# A nanobody against a RinA-family phage activator

How do you grip a protein surface where acidic side chains, small hydroxyl groups and exposed leucines sit side by side? Charged groups want counter-charges, greasy ones want cover, and any polar group stripped of its water needs a new partner. That was the problem posed by a mostly helical site on our target, a phage transcriptional activator of the RinA family. Every structure and binding effect here was predicted by computation, and none was measured.

The target sequence: MAETAEQYFKCYYSGKWEHDLAWRIHDLKYSHSTQDENVGGGRVKNVNTTLNSTIANIAAVEDDKIVRELRHKIETVKNYELSLDDYHVNLLKLRYAKKRHTWINDSNRLYKSVRQCQSDLKAIKDDFTQSVLFQPVENSTP

The starting nanobody: QVQLVESGGGLVQAGGSLRLSCAASGSISDFRTVGWYRQAPGKQRELVAAIRSDGRINYADSVKGRFTLSRDNAKNTVYLQMNSLKPEDTAVYYCNVRGNGSYWGQGTQVTVSS

Computed backbone of the complex, before any changes:
């Protein structure tokens, strides 16, 4: 199931995706590996074997589909955010924070009516959906 | 309601420069943001640079210091000066304006060879 604009903003601004990414990287880097493959080896030889195992774990992080997908999703919202003015960024941060807020509380902090804030949030979600989530992919290279 | 026409793309060697132009059929000063996006093959479209309604300009980290976004409100035109081009800058570049709606040009190809 493809994520909606709502899910992108919720998972990004709550910190869920950053947290999931950090846990996945940690799990891939520090899982059991072939670092123990030479139990009887000398200490000097184990330095080279340990380095190769560490390099392999780092490469596994960079190739991991979950890591790539989470990084992509996080960067997608960060990049979109660069196109917004401060009001719209603050609206997203307030509405999608992990802590629950009322519309009255959020609209007061933004110095706008509840109705205006709700309308603006809908417009941002529609814009993100059209501009980012459903954009055509260029399929040719000269 | 607004038409955008990009121009200025082409083939250039790494280290070279190009200047992209985007002519709008309406006033661009009325939009919340005005800027440029790009899409490389197999990648999602990404912001390159945008002028916000308060006049501040945001750049993607990958182009900061090399690209300069500007506009000429009298000509309803947005420019992207691209210097020190790299092969990873190869993409279709799209002009975009946002306000009550979002409007896109059809794009101009930029190809940077090594």
């Amino acid at each position: 199931m493809a994520e909606t604009a709502e899910q992108y903003f919720k998972c990004y601004y709550s910190g869920k995706w950053e947290h999931d990414l950090a846990w996945r990287i940690h799990d891939l880097k520090y899982s059991h590996s072939t670092q123990d493959e030479n139990v009887g080896g000398g200490r000097v030889k184990n330095v080279n074997t340990t380095l190769n195992s560490t390099i392999a774990n780092i490469a596994a992080v960079e190739d991991d589909k979950i890591v790539r997908e989470l990084r992509h999703k996080i960067e997608t919202v960060k990049n979109y955010e660069l196109s917004l003015d401060d009001y719209h960024v603050n609206l997203l941060k307030l509405r999608y924070a992990k802590k629950r807020h009322t519309w009255i509380n959020d609209s007061n902090r933004l110095y706008k009516s509840v109705r205006q804030c709700q309308s603006d949030l809908k417009a941002i979600k529609d814009d993100f959906t059209q501009s980012v989530l459903f954009q055509p992919v260029e399929n040719s290279t000269p | 309601q607004v038409q955008l026409v990009e121009s200025g793309g082409g083939l250039v060697q790494a280290g070279g420069s190009l200047r992209l132009s985007c002519a709008a059929s309406g006033s661009i000063s009325d939009f919340r943001t005005v800027g440029w996006y790009r899409q490389a093959p197999g990648k999602q479209r990404e912001l390159v640079a945008a002028i916000r309604s308060d006049g501040r300009i945001n750049y993607a980290d990958s182009v900061k210091g090399r690209f300069t976004l500007s506009r000429d409100n009298a000509k309803n035109t947005v420019y992207l000066q691209m210097n020190s081009l790299k092969p990873e800058d190869t993409a279709v570049y799209y002009c975009n304006v946002r306000g009550n709606g979002s409007y896109w040009g059809q794009g101009t190809q930029v190809t940077v060879s090594s």

Numbering runs sequentially along each chain, not by an antibody scheme. Each mutant was made from the best design so far, the working design, and compared with it. All swaps were in the binder.

## R32K and R52N

At the outset, Arg32 in CDR1 lay against the target's His88. Arg52 in CDR2 rested on the target's Asp85 and formed a salt bridge with Asp86. With R32K and R52N installed, the nanobody was predicted to be a superior binder, and it became the working design.

The pose shifted. Lys32 found no lasting partner, while Asn52 hydrogen-bonded to the target backbone at Leu82 and Leu84. The binder's Arg45 and Arg98 gained backbone bonds to the target's Ser131 and Ser83, respectively. A closer fit to the main chain may have outweighed the lost salt bridge, though neither swap could be credited alone.

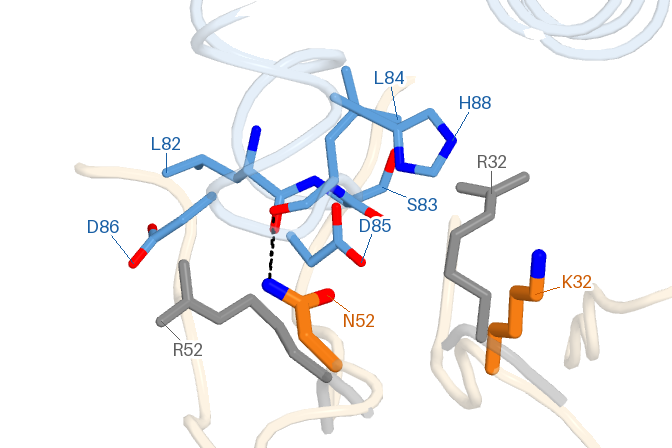
R52N and R32K near the target's Leu82 through Asp86 and His88, with old side chains gray, new ones orange and target residues blue. The close-ups each come from a single predicted structure, whose polar contacts are dashed; some don't hold up in repeat predictions, and the text doesn't count them.

## D54S

Asp54 in CDR2 sat close to a like charge, the target's Asp86. The D54S mutant was classed as sharply reducing predicted affinity, and we set it aside.

No reliable binding pose emerged. Removing a repulsion should ordinarily help, so the contacts did not explain this. Perhaps the aspartate helped shape its own loop.

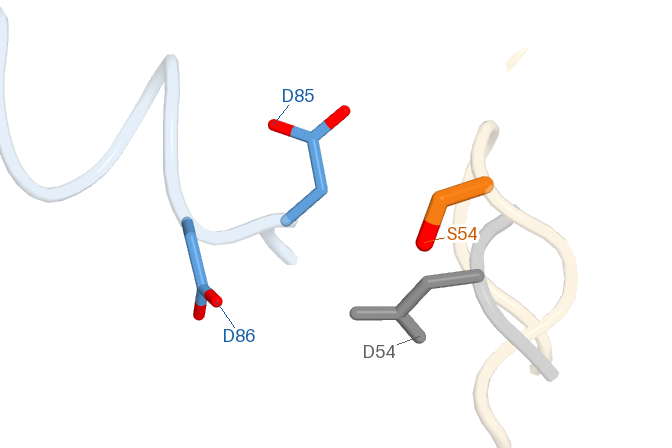
D54S beside the target's Asp85 and Asp86.

## Y59S

Tyr59 in CDR2 only grazed the target's Leu82. Y59S was predicted to impair binding severely, and the tyrosine stayed.

The complex could not be modelled with confidence. So faint a contact hardly accounted for that, which suggested a role within the nanobody itself.

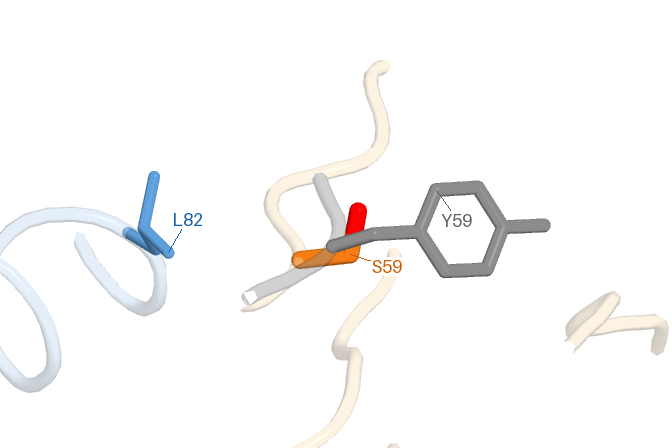
Y59S laid onto the earlier design's pose, with the target's Leu82.

## Y59N

Next, the same tyrosine at the edge of the target's Leu82 became asparagine. With Y59N, the nanobody was expected to hold the target far more loosely, so the working design stood.

Again the pose was uncertain. Both short polar replacements may have left unfilled some space that tyrosine occupied.

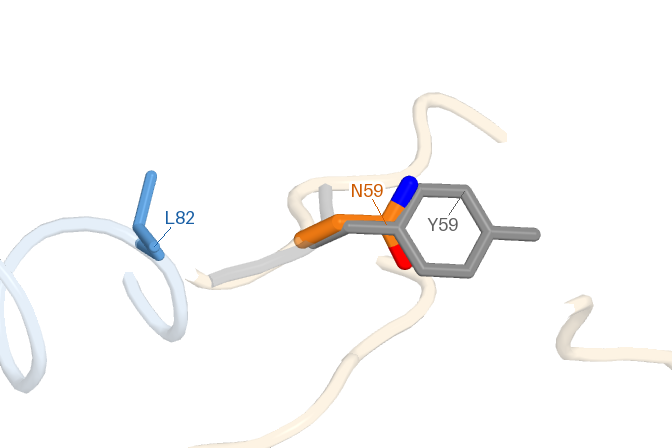
Y59N superimposed on the earlier design's pose, next to the target's Leu82.

## T33S

Thr33 in CDR1 hydrogen-bonded to the backbone of the target's Ser83. The T33S variant was predicted to bind more strongly, and we carried it forward.

Ser33 merely brushed Ser83, but other binder residues gained packing: Ala50 on the target's Ser83, Asn52 on Leu84, and Gln44 on Val132. Removing one methyl group may have let the surfaces settle together, repaying the lost bond.

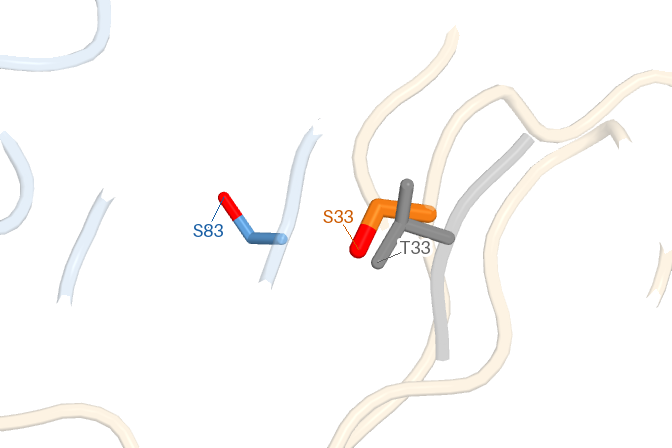
T33S next to the target's Ser83.

## S102H

Over in CDR3, Ser102 made a hydrogen bond to the target's Asp127. With S102H in place, the model predicted a far inferior binder, and we kept the serine.

Yet His102 bonded to the target's Asp127, Gln130 and Ser131, and packed on Gln130. Meanwhile, the binder's Asn52 lost its packing on Leu84. The larger ring may have bought local contacts at the expense of the fit elsewhere.

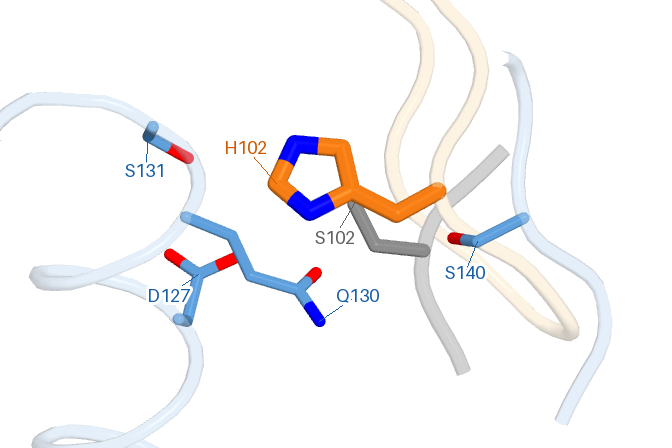
S102H among the target's Asp127, Gln130, Ser131 and Ser140.

## N58I

Asn58 in CDR2 both lay against the target's Leu82 and hydrogen-bonded to its backbone. The predictions classed N58I as strongly affinity-reducing, and it was dropped.

The mutant had no dependable pose. Isoleucine might seem a natural neighbour for leucine, but its side chain cannot hydrogen-bond, and that backbone group may have been left without a partner.

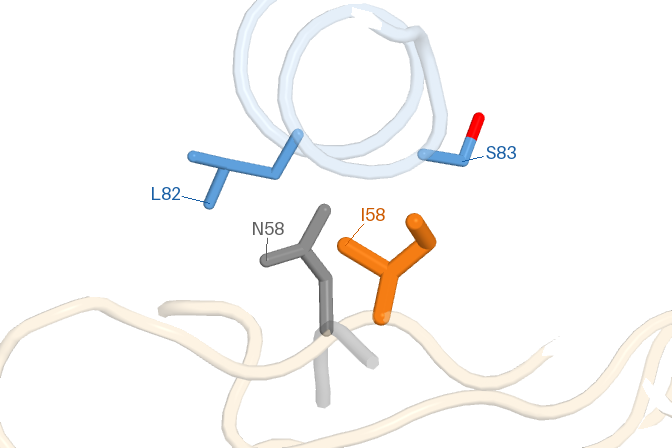
N58I beside the target's Leu82 and Ser83.

## R56Y

Arg56 in CDR2 formed a salt bridge with the target's Asp86. R56Y was expected to do great harm to binding, so the arginine remained.

No convincing complex was found. With Arg52 already gone, this swap removed the remaining salt bridge to Asp86, and a neutral tyrosine presumably could not compensate.

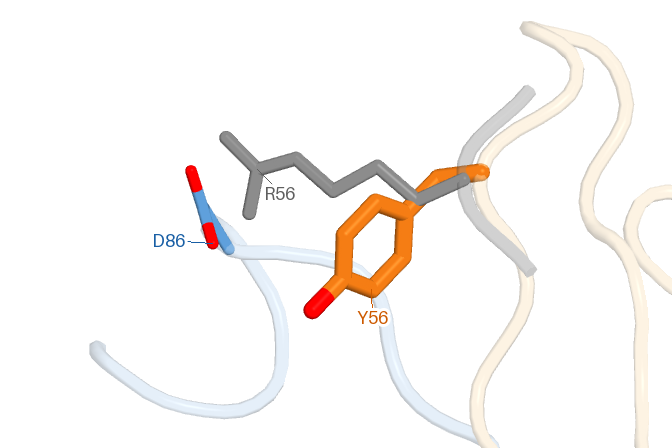
R56Y placed on the earlier design's pose, near the target's Asp86.

## N52L

By now, Asn52 bonded to the target backbone at Leu82 and Leu84 and also packed on Leu84. Carrying N52L, the nanobody was predicted to bind more tightly, and this became the working design.

Leu52 gave up those bonds and nestled against the target's Ser83 and Leu84. Elsewhere, the binder's Gln44 stopped packing on His72, its Ser53 lost a bond to Asp85, and its Asp54 no longer sat near Asp86. The likeliest gain was the burial of nonpolar surface, perhaps helped by the eased repulsion.

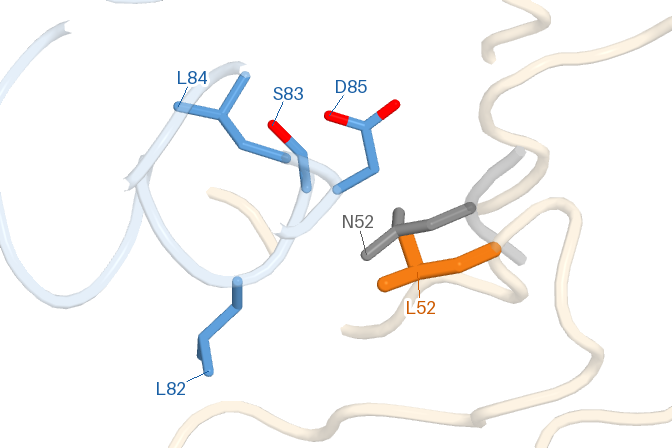
N52L with the target's Leu82, Ser83, Leu84 and Asp85.

## S33Q and N58Q

Ser33 was scarcely in contact with the target's Ser83, while Asn58 still held Leu82 by packing and a backbone bond. The variant with S33Q and N58Q was computed to bind much less strongly, and neither swap was kept.

The pose moved. Gln33 reached the backbone of Ser83, but Gln58 kept only its packing. The binder's Arg45 lost its backbone bonds to the target's Gln130 and Ser131, and Arg98 lost its bond to the Ser83 backbone. Either longer side chain could have pushed the surfaces out of register.

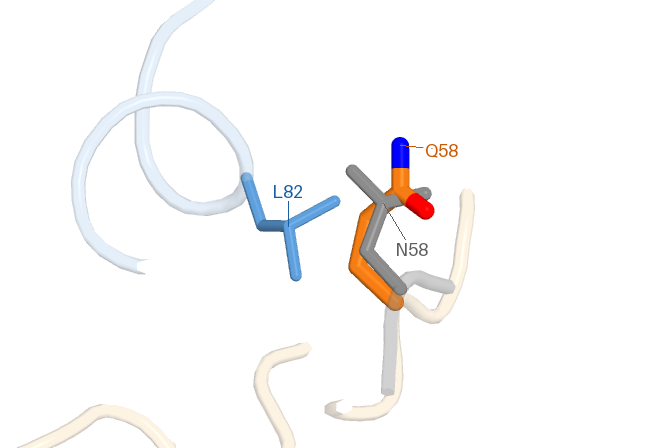
N58Q beside the target's Leu82.

## Y59Q

We returned to Tyr59, still just skimming the target's Leu82. With Y59Q installed, the nanobody came out as a roughly equivalent binder in the predictions, and the working design kept its tyrosine.

Gln59 touched Leu82 just as lightly, so an aromatic ring was apparently not essential here. Glutamine's length may have supplied something serine and asparagine lacked. However, those were tried before Ser33 and Leu52 arrived, so the comparison was imperfect.

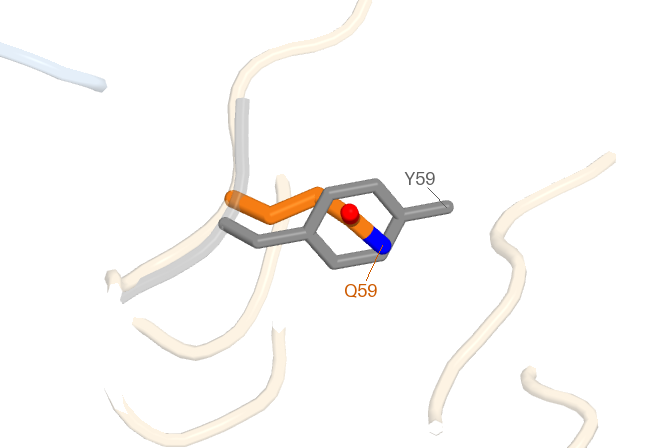
Y59Q, with no target residue close enough to be drawn.

## N58Y and S102L

Asn58 had its bond and packing at the target's Leu82, while Ser102 now made only glancing contact with Asp127. Together, N58Y and S102L were classed as greatly lowering predicted affinity, and both were discarded.

The model could not settle on a pose. Each swap put bulk where a small polar residue had been, and each position had already responded badly to a lone change, so either could have been responsible.

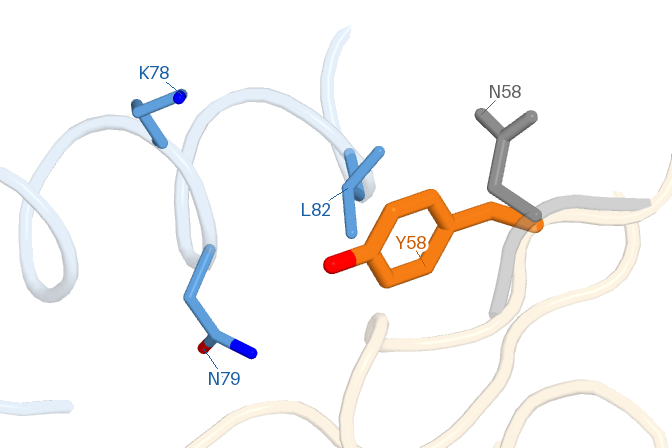
N58Y overlaid on the earlier design's pose, with the target's Lys78, Asn79 and Leu82.

## L52R

Leu52 lay against the target's Ser83 and Leu84, and L52R restored the starting residue. This swap was predicted to impair binding, and we stayed with leucine.

Arg52 recovered its packing on the target's Asp85 and its salt bridge with Asp86, but gave up leucine's contacts. Since the binder's Arg56 already paired with Asp86, a second positive charge was plausibly worth less than the packing it displaced.

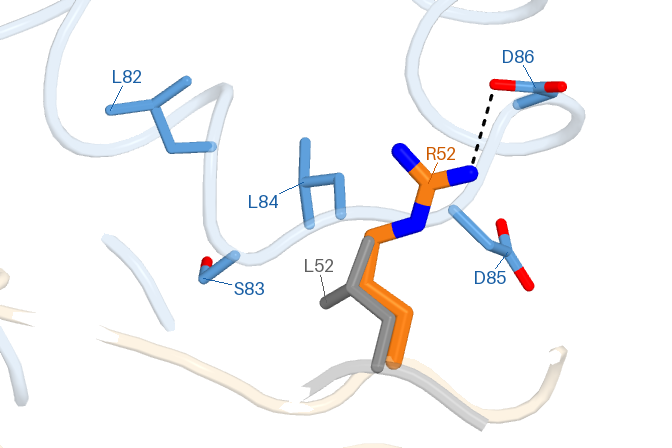
L52R along the target's Leu82 through Asp86.

## L52A and R56T

This mutant changed both Leu52, which covered the target's Ser83 and Leu84, and Arg56, the partner of Asp86. With L52A and R56T, the predicted hold on the target was far looser, and the working design was unchanged.

No trustworthy pose resulted. Alanine offered little packing and threonine no charge, so CDR2 probably lost two supports at once, in shares we could not separate.

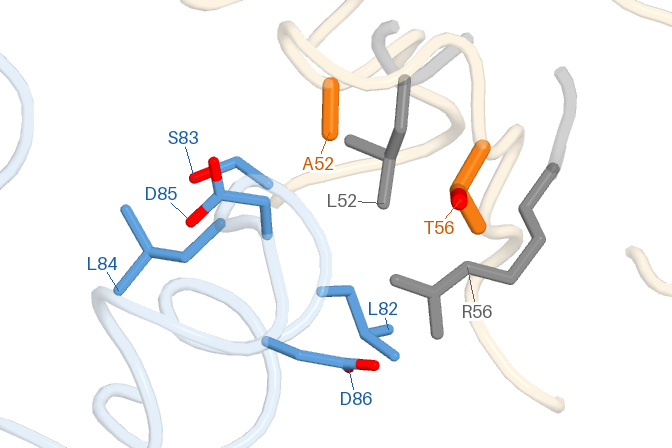
L52A and R56T near the target's Leu82 through Asp86.

## L52G

Here Leu52 alone, resting on the target's Ser83 and Leu84, became glycine. The L52G variant was expected to bind far less strongly, and it was not carried forward.

Its placement on the target was uncertain. Arginine, asparagine and leucine had each offered the target something here, whereas glycine has no side chain and may also have loosened the loop.

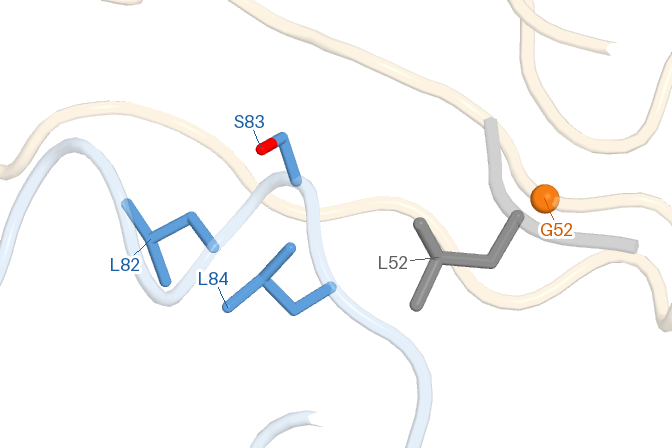
L52G mapped onto the earlier design's pose, with the target's Leu82, Ser83 and Leu84.

## S102F and Y103F

In CDR3, Ser102 lightly touched the target's Asp127, and Tyr103 had no persistent contact. With S102F and Y103F installed, the nanobody was predicted to be a much poorer binder, and we kept neither.

Phe102 packed on the target's Asp127 and Gln130, while Phe103 remained unengaged. The binder's Arg45 lost its backbone bonds to Gln130 and Ser131. As with histidine, a ring at 102 coincided with losses elsewhere, suggesting crowding, though Y103F may have contributed.

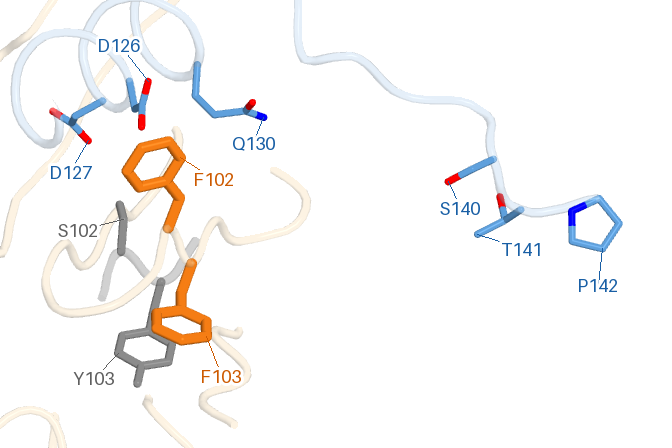
S102F and Y103F with the target's Asp126, Asp127, Gln130 and Ser140 through Pro142.

## What this target asks of a binder

The best design overall carried R32K, T33S and R52L, the last reached by way of asparagine. It was predicted to bind far better than the start, with moderate confidence in the modelled interface.

Its sequence: QVQLVESGGGLVQAGGSLRLSCAASGSISDFKSVGWYRQAPGKQRELVAAILSDGRINYADSVKGRFTLSRDNAKNTVYLQMNSLKPEDTAVYYCNVRGNGSYWGQGTQVTVSS

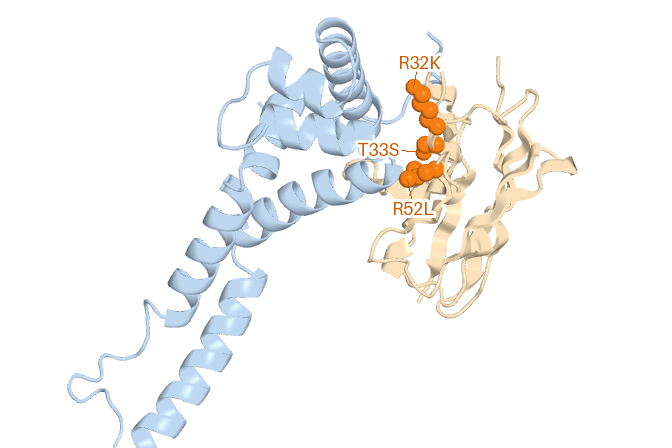
The whole final complex, with the target pale blue, the binder pale orange and side chains that differ from the start as orange spheres.

The predictions favored three kinds of chemistry from CDR2 along the target's Leu82 to Asp86 stretch: leucine at 52 to cover Ser83 and Leu84, arginine at 56 to pair with Asp86, and a short amide at 58 to bond to the Leu82 backbone. In CDR3, Arg98 linked the target's Ser83 and Asp127 through hydrogen bonds and a salt bridge, although it was never varied.

The binder's framework, also left unchanged, supplied much of the rest. Gln44 bonded to the target's Tyr8, His72 and Thr76, and Arg45 to the backbone of Gln130 and Ser131. Leu47 packed on Leu82 and Ser83 while its backbone bonded to Asn79. Tyr37 and Trp104 rested on Ser131, and Gln39 on Pro136. One possible repulsion, between the binder's Asp61 and the target's Glu75, went untested.

Elsewhere on the binder, the predictions favored small serines at 33 and 102, aspartate over serine at 54, and tyrosine or glutamine at 59. They argued against bulk at 58 or 102, losing the charge at 56, and leaving 52 without a substantial side chain. Above all, they disfavored new local contacts that came at the cost of the wider fit.